# Mutating an antibody Fv against a HicB family antitoxin

The surface covered by this antibody Fv combined strands, loops and a helix face, with hydrophobic side chains lying among acidic ones. It belonged to a type II toxin-antitoxin system HicB family antitoxin from Gammaproteobacteria. All structures and binding effects described here were computed, and none was measured.

Target sequence: MSNLLQHQGYYGSIEASTEDNCLFGKLLFIHALVNYEGETIAELQAAFREAVNDYMATCQELGR

Starting Fv: VH: QVQLVQSGAEVKKPGASVKVSCKASGYTFTDHTIHWVRQAPGQGLEWVGWIDPGDGFTFYAQKFRGRVTMTRDTSISTAYMELSRLRSDDTAVYYCARHEYLGPHYVYGYWGRGTLVTVSS VL: QAVLTQPPSVSGAPGQRVTISCTGSSSNTRYRKGVHWYQQLPGTAPKLLIYGKSNRPSGVPDRFSGSKSGTSASLAITGLQAEDEADYYCQSKGSSVFDEVFGGGTQLTVL

The two are predicted to dock like this:
């Protein structure tokens, strides 16, 4: 098991970078590389939701 | 070891189309998105769009929507960019670049040498 | 309409230090997106020079460094050498997770 973010049926990872002093992650189980980052858990969650919403909007716009 | 080998220079007339290829080697082609970036003579870099070779998903800069099509052929590890209804201001070097995910960062770690497309009457 | 603003040119003498600024629009700064730097030598493709805060890919000398201060990022070059004469571009995500943007570029002249 891992701690995953969830929004609108999409999942995202939660990772930490000591080099950049931030939290980050990427959408899972998709082929495109869609990432997000934040300095706090709250910022990370918001960035993840924004990434999912933008990905879904792009797919709808392109008929995918 | 990673290489992106682009097709040769093209000369086109206004109104024509051009299709530039980018053959990847030295890595698993479907693991990285390919971005296209152009540079008009004496000008800066301008991002055109990207393709995910895994599923063929594309995203184009607003300026190019309706005129650009990006495709790939996974059997030969090759990405393509086609630009239609060419104008003289489409004259540029067109680069392909492999997008890399390095921690929280999305960067262009490897570039092709560029393909000069000249549009003149 | 995310924009990264760079000075069009900078210059310095060999051995000196120069800096190149890269200032993002409000959306770039507000989202705290990383700024990455590329060097383009005359007649060549761009090459990744600095990514993230100040990470250097293998082969990039430590006289190149990056920093971020408030609303802008900077590339610093110390011990300036003739071969550093090139165009330098900053790059970040645009206003969405899918958009990419380059700065207008800075021509570095070594006097």
């Amino acid at each position: 098991m891992s701690n995953l973010l969830q929004h609108q049926g999409y999942y995202g990872s939660i990772e930490a970078s000591t080099e950049d002093n931030c939290l980050f992650g990427k959408l899972l189980f998709i082929h495109a590389l869609v990432n997000y980052e934040g300095e706090t858990i709250a910022e990370l969650q918001a960035a993840f939701r924004e990434a999912v919403n933008d990905y879904m909007a792009t797919c709808q716009e392109l008929g995918r | 070891q990673v290489q992106l080998v682009q097709s040769g220079a093209e000369v086109k007339k206004p109104g024509a189309s051009v299709k530039v290829s980018c053959k990847a080697s030295g890595y698993t082609f479907t693991d990285h998105t390919i971005h296209w970036v152009r540079q008009a003579p004496g000008q800066g870099l301008e991002w055109v769009g990207w393709i995910d070779p895994g599923d063929g998903f594309t995203f184009y800069a607003q300026k190019f929507r309706g005129r650009v099509t990006m495709t790939r052929d996974t059997s030969i590890s090759t990405a393509y960019m086609e630009l239609s209804r060419l104008r003289s201001d489409d004259t540029a070097v067109y680069y392909c670049a492999r997008h890399e995910y390095l921690g929280p960062h999305y960067v262009y770690g490897y570039w092709g040498r560029g393909t000069l497309v000249t549009v003149s009457s | 309409q995310a924009v990264l603003t760079q000075p069009p040119s900078v210059s310095g003498a060999p051995g000196q230090r120069v800096t190149i600024s890269c200032t993002g629009s409000s959306s770039n700064t507000r989202y705290r997106k990383g700024v990455h730097w590329y060097q383009q030598l005359p007649g060549t493709a761009p090459k990744l020079l600095i990514y993230g805060k100040s990470n250097r890919p293998s082969g990039v000398p430590d006289r190149f460094s990056g920093s971020k201060s408030g609303t802008s990022a900077s590339l610093a070059i110390t011990g300036l050498q003739a071969e550093d004469e090139a165009d330098y571009y900053c790059q970040s995500k645009g206003s969405s997770v899918f958009d990419e943007v380059f700065g207008g570029g800075t021509q570095l002249t070594v006097l």

Numbering is sequential along each chain. At the start, CDR-H2 reached target H31, A32 and the C-terminal region, CDR-H3 covered target D20, F24, L33 and N35, and CDR-L3 lay against target V34 and the helix.

## Light-chain S95->L

Predicted binding was unchanged by light-chain S95->L. This CDR-L3 serine had no steady target contact, and leucine only grazed target D54, probably burying little extra surface.

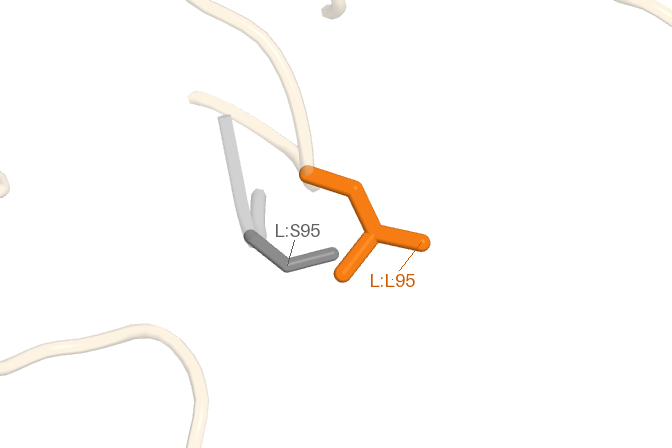
Light-chain S95->L, with the old side chain gray and the new one orange; target residues, blue in close-ups, are too distant to appear. Here and below, any dashes link polar atoms that lie close in one sampled model; the description keeps to bonds found in a majority of the models.

## Light-chain V97->F

Light-chain V97->F left predicted affinity about the same. Phenylalanine met target V34, A51 and D54 just as this CDR-L3 valine had, so the larger hydrophobe fitted but found no new partner. Valine stayed.

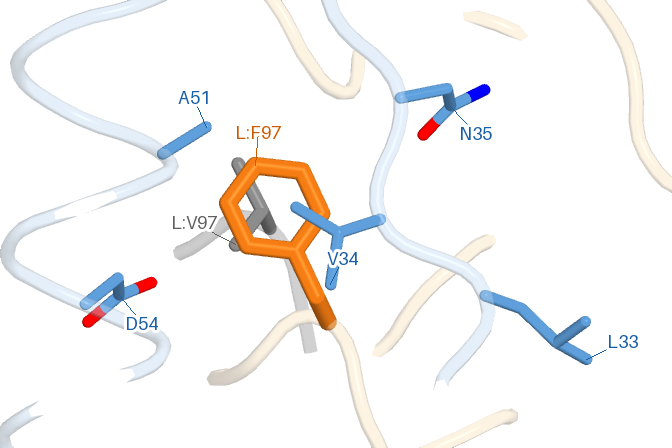
Light-chain V97->F beside target V34, A51 and D54.

## Heavy-chain P104->R, H105->Y, Y106->D and light-chain R32->G

Combining heavy-chain P104->R, H105->Y and Y106->D with light-chain R32->G made no appreciable difference to predicted binding. In CDR-H3, arginine formed salt bridges with target D20 and E37, and the new tyrosine kept the hydrogen bond to D20. Aspartate, however, lost the old tyrosine's bond to the target L33 backbone, while the light-chain position remained marginal. Gains and losses may have cancelled, and the set was dropped.

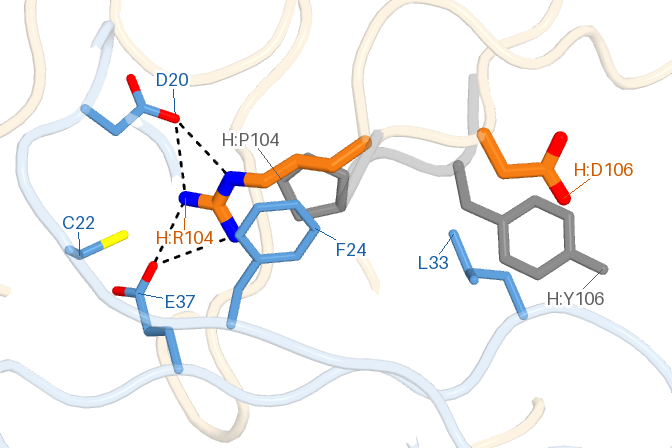
Heavy-chain P104->R and Y106->D near target D20, F24, L33 and E37, with the old binder laid onto the new pose.

## Heavy-chain F57->Q

The modelled interface improved with heavy-chain F57->Q, and this mutant became the baseline. The CDR-H2 phenylalanine had rested against target Y55, T58, C59 and R64, whereas glutamine hydrogen-bonded to R64. Elsewhere, light-chain Y31 settled against target Y36 and E50. Replacing the ring with a flexible polar group may have let the Fv sit better overall.

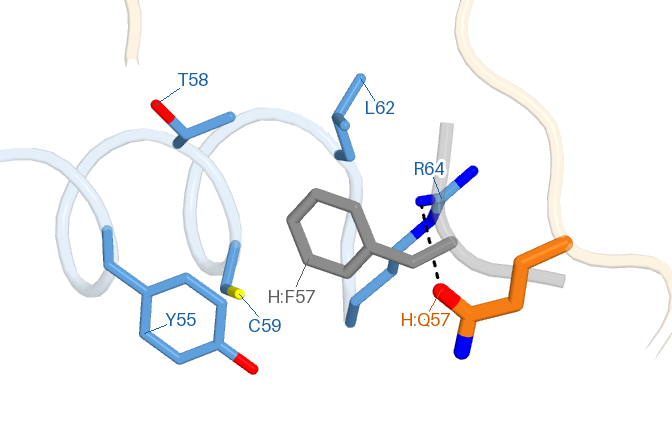
Heavy-chain F57->Q among target Y55, T58, C59, L62 and R64.

## Light-chain N55->Y

Predicted affinity was lower with light-chain N55->Y. The CDR-L2 asparagine had hydrogen-bonded to target D20; tyrosine lay against target E19 and D20 and bonded to their backbone. Meanwhile light-chain Y31 lost contact with target E50, A51 and D54, a cost that may have outweighed the local gain.

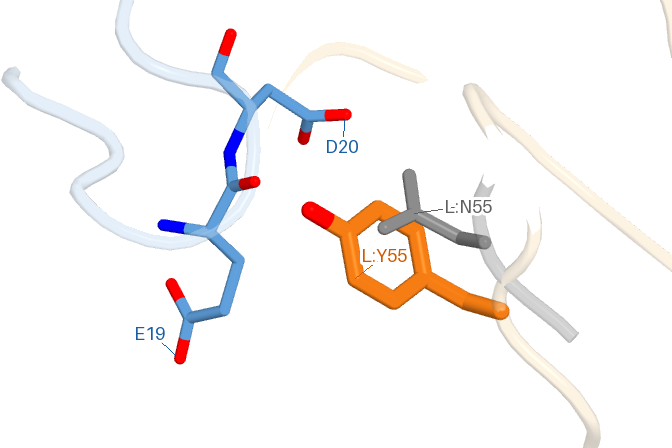
Light-chain N55->Y next to target E19 and D20.

## Light-chain K93->T

The light-chain K93->T mutant was expected to be a weaker binder. Lysine, in CDR-L3, had only brushed target N35, and threonine made no lasting contact. So small a difference did not explain the result.

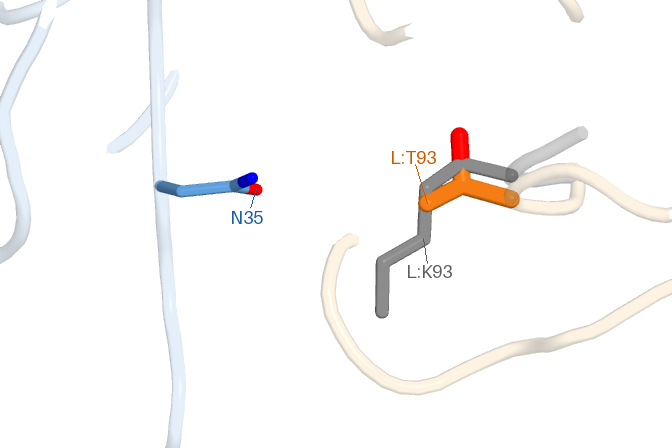
Light-chain K93->T with target N35.

## Light-chain V97->R

Light-chain V97->R sharply reduced predicted binding. Valine had sat against target V34, D54 and Y55. Arginine instead formed salt bridges with target E50 and D54 and bonded to the N35 backbone, while light-chain Y31 lost target Y36 and A47. Since phenylalanine had been tolerated, the likely problem was placing a charge where nonpolar packing was needed.

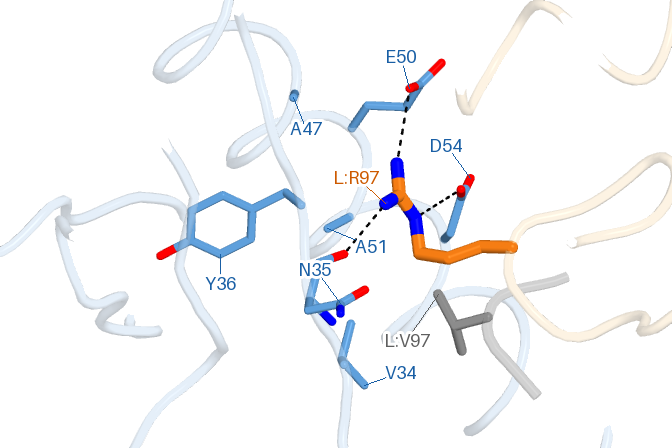
Light-chain V97->R among target V34, N35, E50, A51 and D54.

## Heavy-chain P104->R and light-chain R30->G, N55->Y, V97->A

The modelled interface deteriorated when heavy-chain P104->R accompanied light-chain R30->G, N55->Y and V97->A. The new arginine again paired with target D20 and E37, and tyrosine covered target E19 and D20, but alanine no longer reached target V34. Light-chain position 30 had no steady contact either way. The pose shifted, separating heavy-chain H105 from target D20, and no single mutation could be blamed.

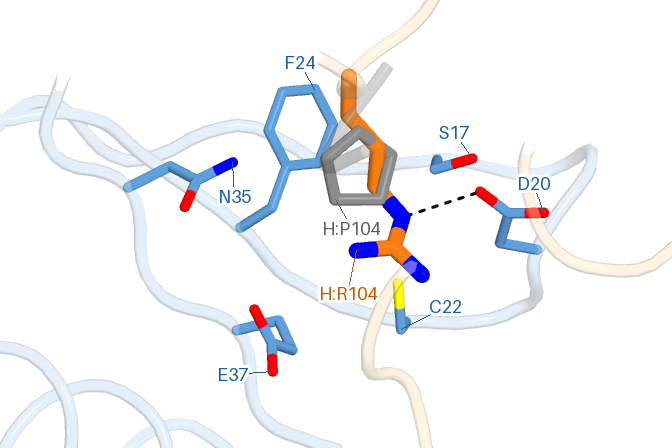
Heavy-chain P104->R near target D20, C22, F24, N35 and E37.

## Light-chain F98->W

Predicted affinity was higher with light-chain F98->W, which joined the baseline. Like phenylalanine, this CDR-L3 tryptophan lay against target A32, Y55 and T58. With the same partners, the broader ring plausibly filled this largely nonpolar patch more completely.

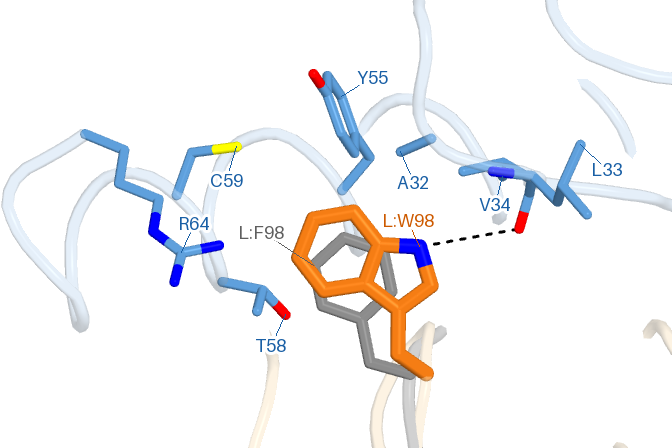
Light-chain F98->W among target A32, L33, V34, Y55 and T58.

## Light-chain K33->D

Light-chain K33->D was expected to give a much weaker binder. The CDR-L1 lysine had hydrogen-bonded through its backbone to target E37, whereas aspartate bonded to target N35. Nearby, light-chain Y31 lost its own backbone bond to target E37 and its contact with D54, suggesting that the loop had been unseated.

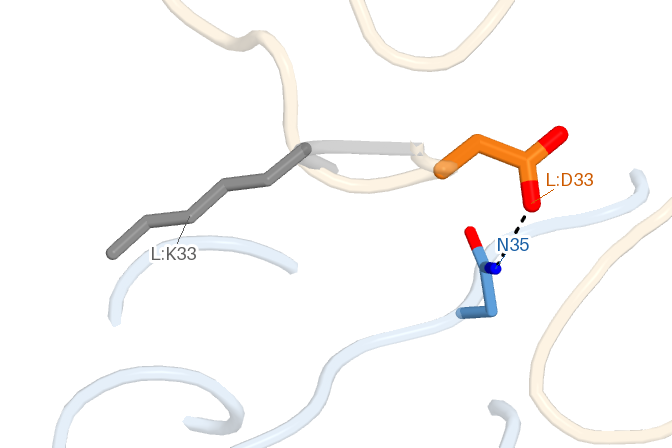
Light-chain K33->D beside target N35, with the old binder laid onto the new pose.

## Heavy-chain Q57->H

With heavy-chain Q57->H, predicted affinity was far lower. Glutamine had lain along target R64, but histidine contacted target H31 instead, and light-chain Y31 lost target Y36. Both rings tried here fared worse than glutamine, perhaps because a flexible side chain better accommodated the target's C-terminus.

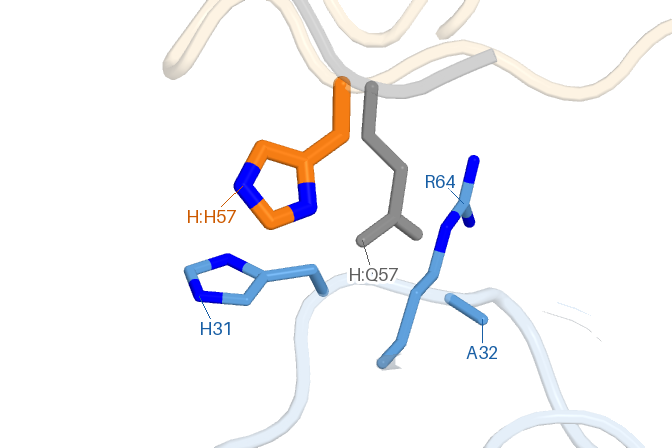
Heavy-chain Q57->H with target H31, A32 and R64.

## Heavy-chain Y106->W

The modelled interface deteriorated badly with heavy-chain Y106->W. Tryptophan kept tyrosine's contacts with target L33 and N35, yet light-chain Y31 lost target Y36, A47 and the backbone bond to E37. Extra bulk in CDR-H3 may have pushed CDR-L1 out of place.

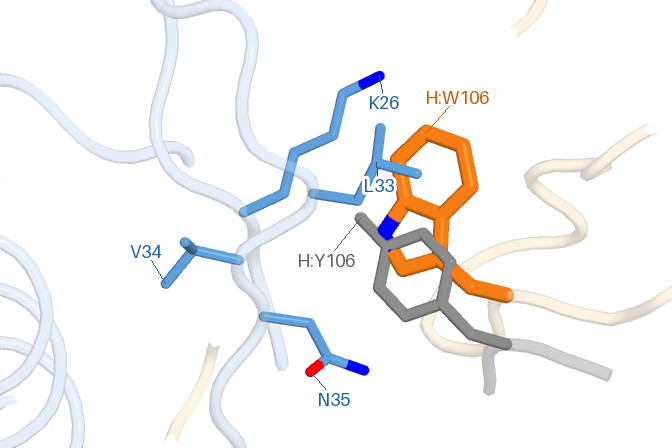
Heavy-chain Y106->W near target K26, L33, V34 and N35.

## Heavy-chain T58->W, F59->Q, H105->G and light-chain Y31->I

Predicted binding was greatly reduced by heavy-chain T58->W, F59->Q and H105->G together with light-chain Y31->I. Tryptophan preserved the backbone bond to target R64, but glutamine gave up target L62 and glycine gave up target D20. Isoleucine kept none of tyrosine's contacts with target Y36, E37 and the helix. That loss looked costly, although it was not tested alone.

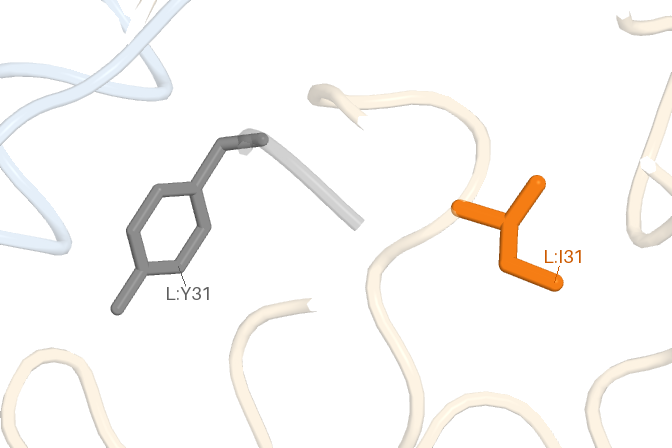
Light-chain Y31->I, with the old binder laid onto the new pose and no target residue close enough to draw.

## Light-chain K33->R

Light-chain K33->R gave much lower predicted affinity. Arginine lost lysine's backbone bond to target E37, only skimming that residue, and the salt bridge from light-chain R30 to target E50 disappeared. Keeping the positive charge was not enough, which pointed toward loop geometry.

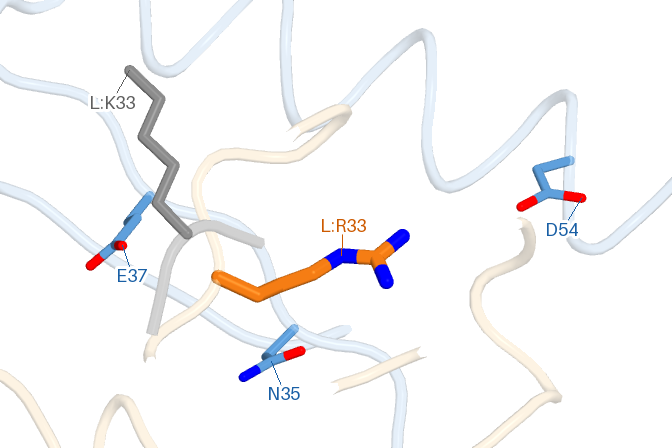
Light-chain K33->R near target N35, E37 and D54.

## Heavy-chain G54->Y, H105->Y and light-chain G34->S, K93->Q

The mutant carrying heavy-chain G54->Y and H105->Y with light-chain G34->S and K93->Q was expected to be a stronger binder and became the baseline. Heavy-chain Y54 reached target H31, which glycine had not, and heavy-chain Y105 preserved histidine's interactions with target D20. Light-chain S34 added a side-chain hydrogen bond to target E37 alongside the backbone one, while light-chain Q93 had no steady partner. The new contacts were plausible contributors, but none was isolated.

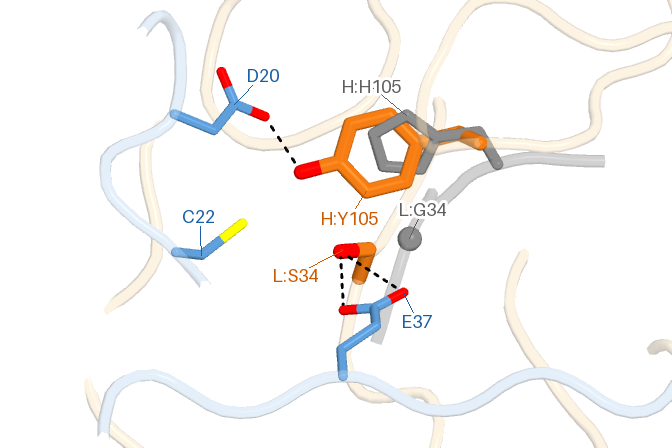
Heavy-chain H105->Y and light-chain G34->S with target D20, C22 and E37.

## Light-chain K33->D on the new baseline

This time, light-chain K33->D left predicted binding unchanged. Lysine now only grazed target E37, and aspartate made a backbone bond to it. The neighbouring light-chain S34 may have steadied the loop, making a formerly damaging mutation tolerable. Lysine was retained.

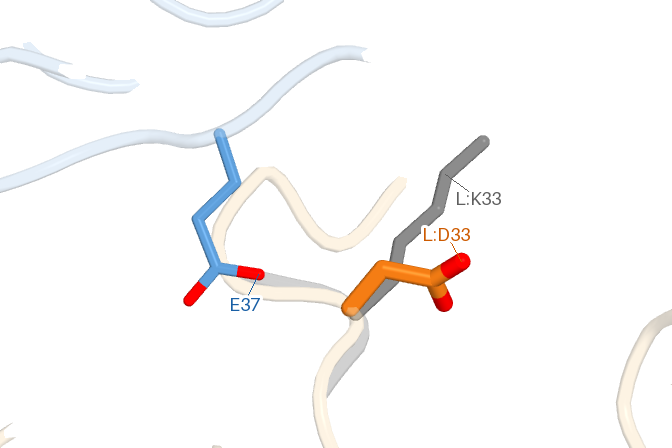
Light-chain K33->D beside target E37.

## Heavy-chain T58->A, Y101->D and light-chain N55->H, W98->F

Predicted affinity fell steeply with heavy-chain T58->A and Y101->D plus light-chain N55->H and W98->F. Alanine kept the backbone bond to target R64, aspartate traded a faint contact with target F24 for L33, and histidine still bonded to target D20. Phenylalanine kept tryptophan's packing partners but, lacking the ring NH, lost a hydrogen bond to the target L33 backbone. Light-chain K53 also lost its backbone bond to target D20. The individual costs could not be separated.

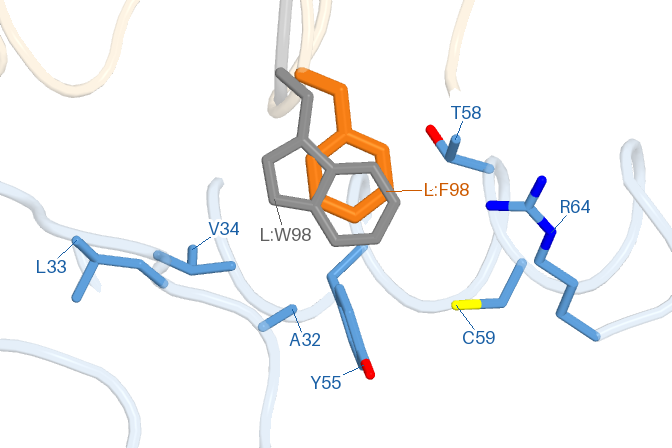
Light-chain W98->F among target A32, L33, Y55 and T58.

## Heavy-chain Y106->T

The modelled interface held level with heavy-chain Y106->T, which was not kept. Tyrosine had rested on target L33, while threonine scarcely reached L33 or N35. Heavy-chain Y101 gained contacts with both and with target K26, possibly compensating.

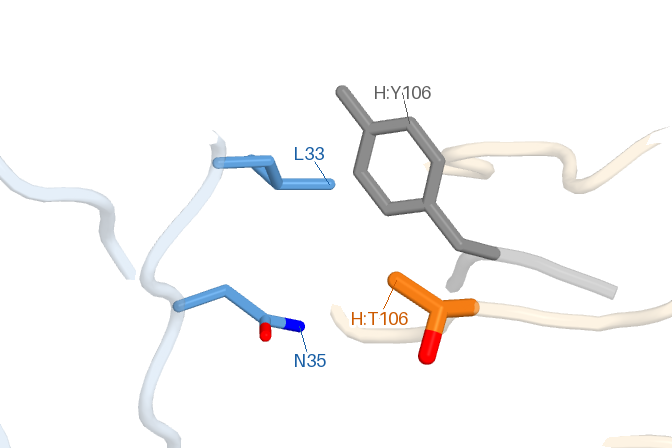
Heavy-chain Y106->T near target L33 and N35.

## The final design

The best design carried heavy-chain G54->Y, F57->Q and H105->Y with light-chain G34->S, K93->Q and F98->W. It was expected to be a much stronger binder than the starting Fv, and its interface was predicted with confidence.

Final Fv: VH: QVQLVQSGAEVKKPGASVKVSCKASGYTFTDHTIHWVRQAPGQGLEWVGWIDPYDGQTFYAQKFRGRVTMTRDTSISTAYMELSRLRSDDTAVYYCARHEYLGPYYVYGYWGRGTLVTVSS VL: QAVLTQPPSVSGAPGQRVTISCTGSSSNTRYRKSVHWYQQLPGTAPKLLIYGKSNRPSGVPDRFSGSKSGTSASLAITGLQAEDEADYYCQSQGSSVWDEVFGGGTQLTVL

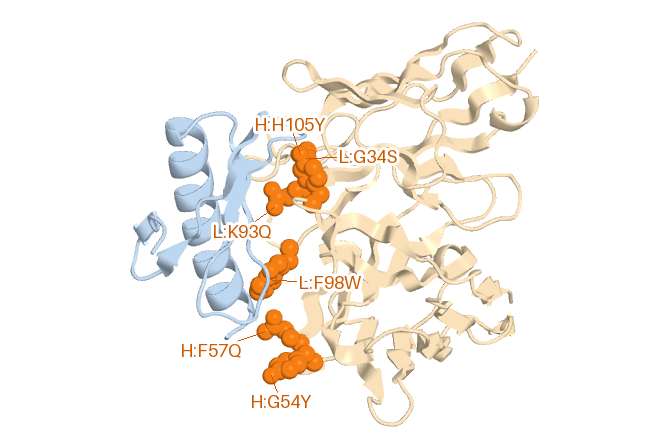
The final complex, with the target pale blue, the binder pale orange and side chains that differ from the start as orange spheres.

## What the predictions favored

Along the target helix, the predictions favored aromatic and nonpolar side chains. Light-chain Y31 spanned target Y36 and the helix face from A47 to D54, light-chain V97 covered target V34 and Y55, and light-chain W98 combined packing with a bond to the target L33 backbone. Several mutants with reduced predicted binding disturbed light-chain Y31 from a distance, so its seating deserved checking after any mutation.

Around these positions, the preferred design used uncharged hydrogen-bonding groups: heavy-chain Y105 and light-chain N55 at target D20, and light-chain S34 at target E37. In CDR-H2 it placed flexible heavy-chain Q57 beside target R64, with aromatic heavy-chain Y54 and F59 against target H31 and L62 respectively.

The predictions argued against rings at heavy-chain 57, tryptophan at heavy-chain 106, tyrosine at light-chain 55, threonine at light-chain 93 and arginine at light-chain 97, while tolerance at light-chain 33 depended on its surroundings. Although the target surface was acidic, no mutant that introduced arginine improved predicted binding, even when salt bridges formed.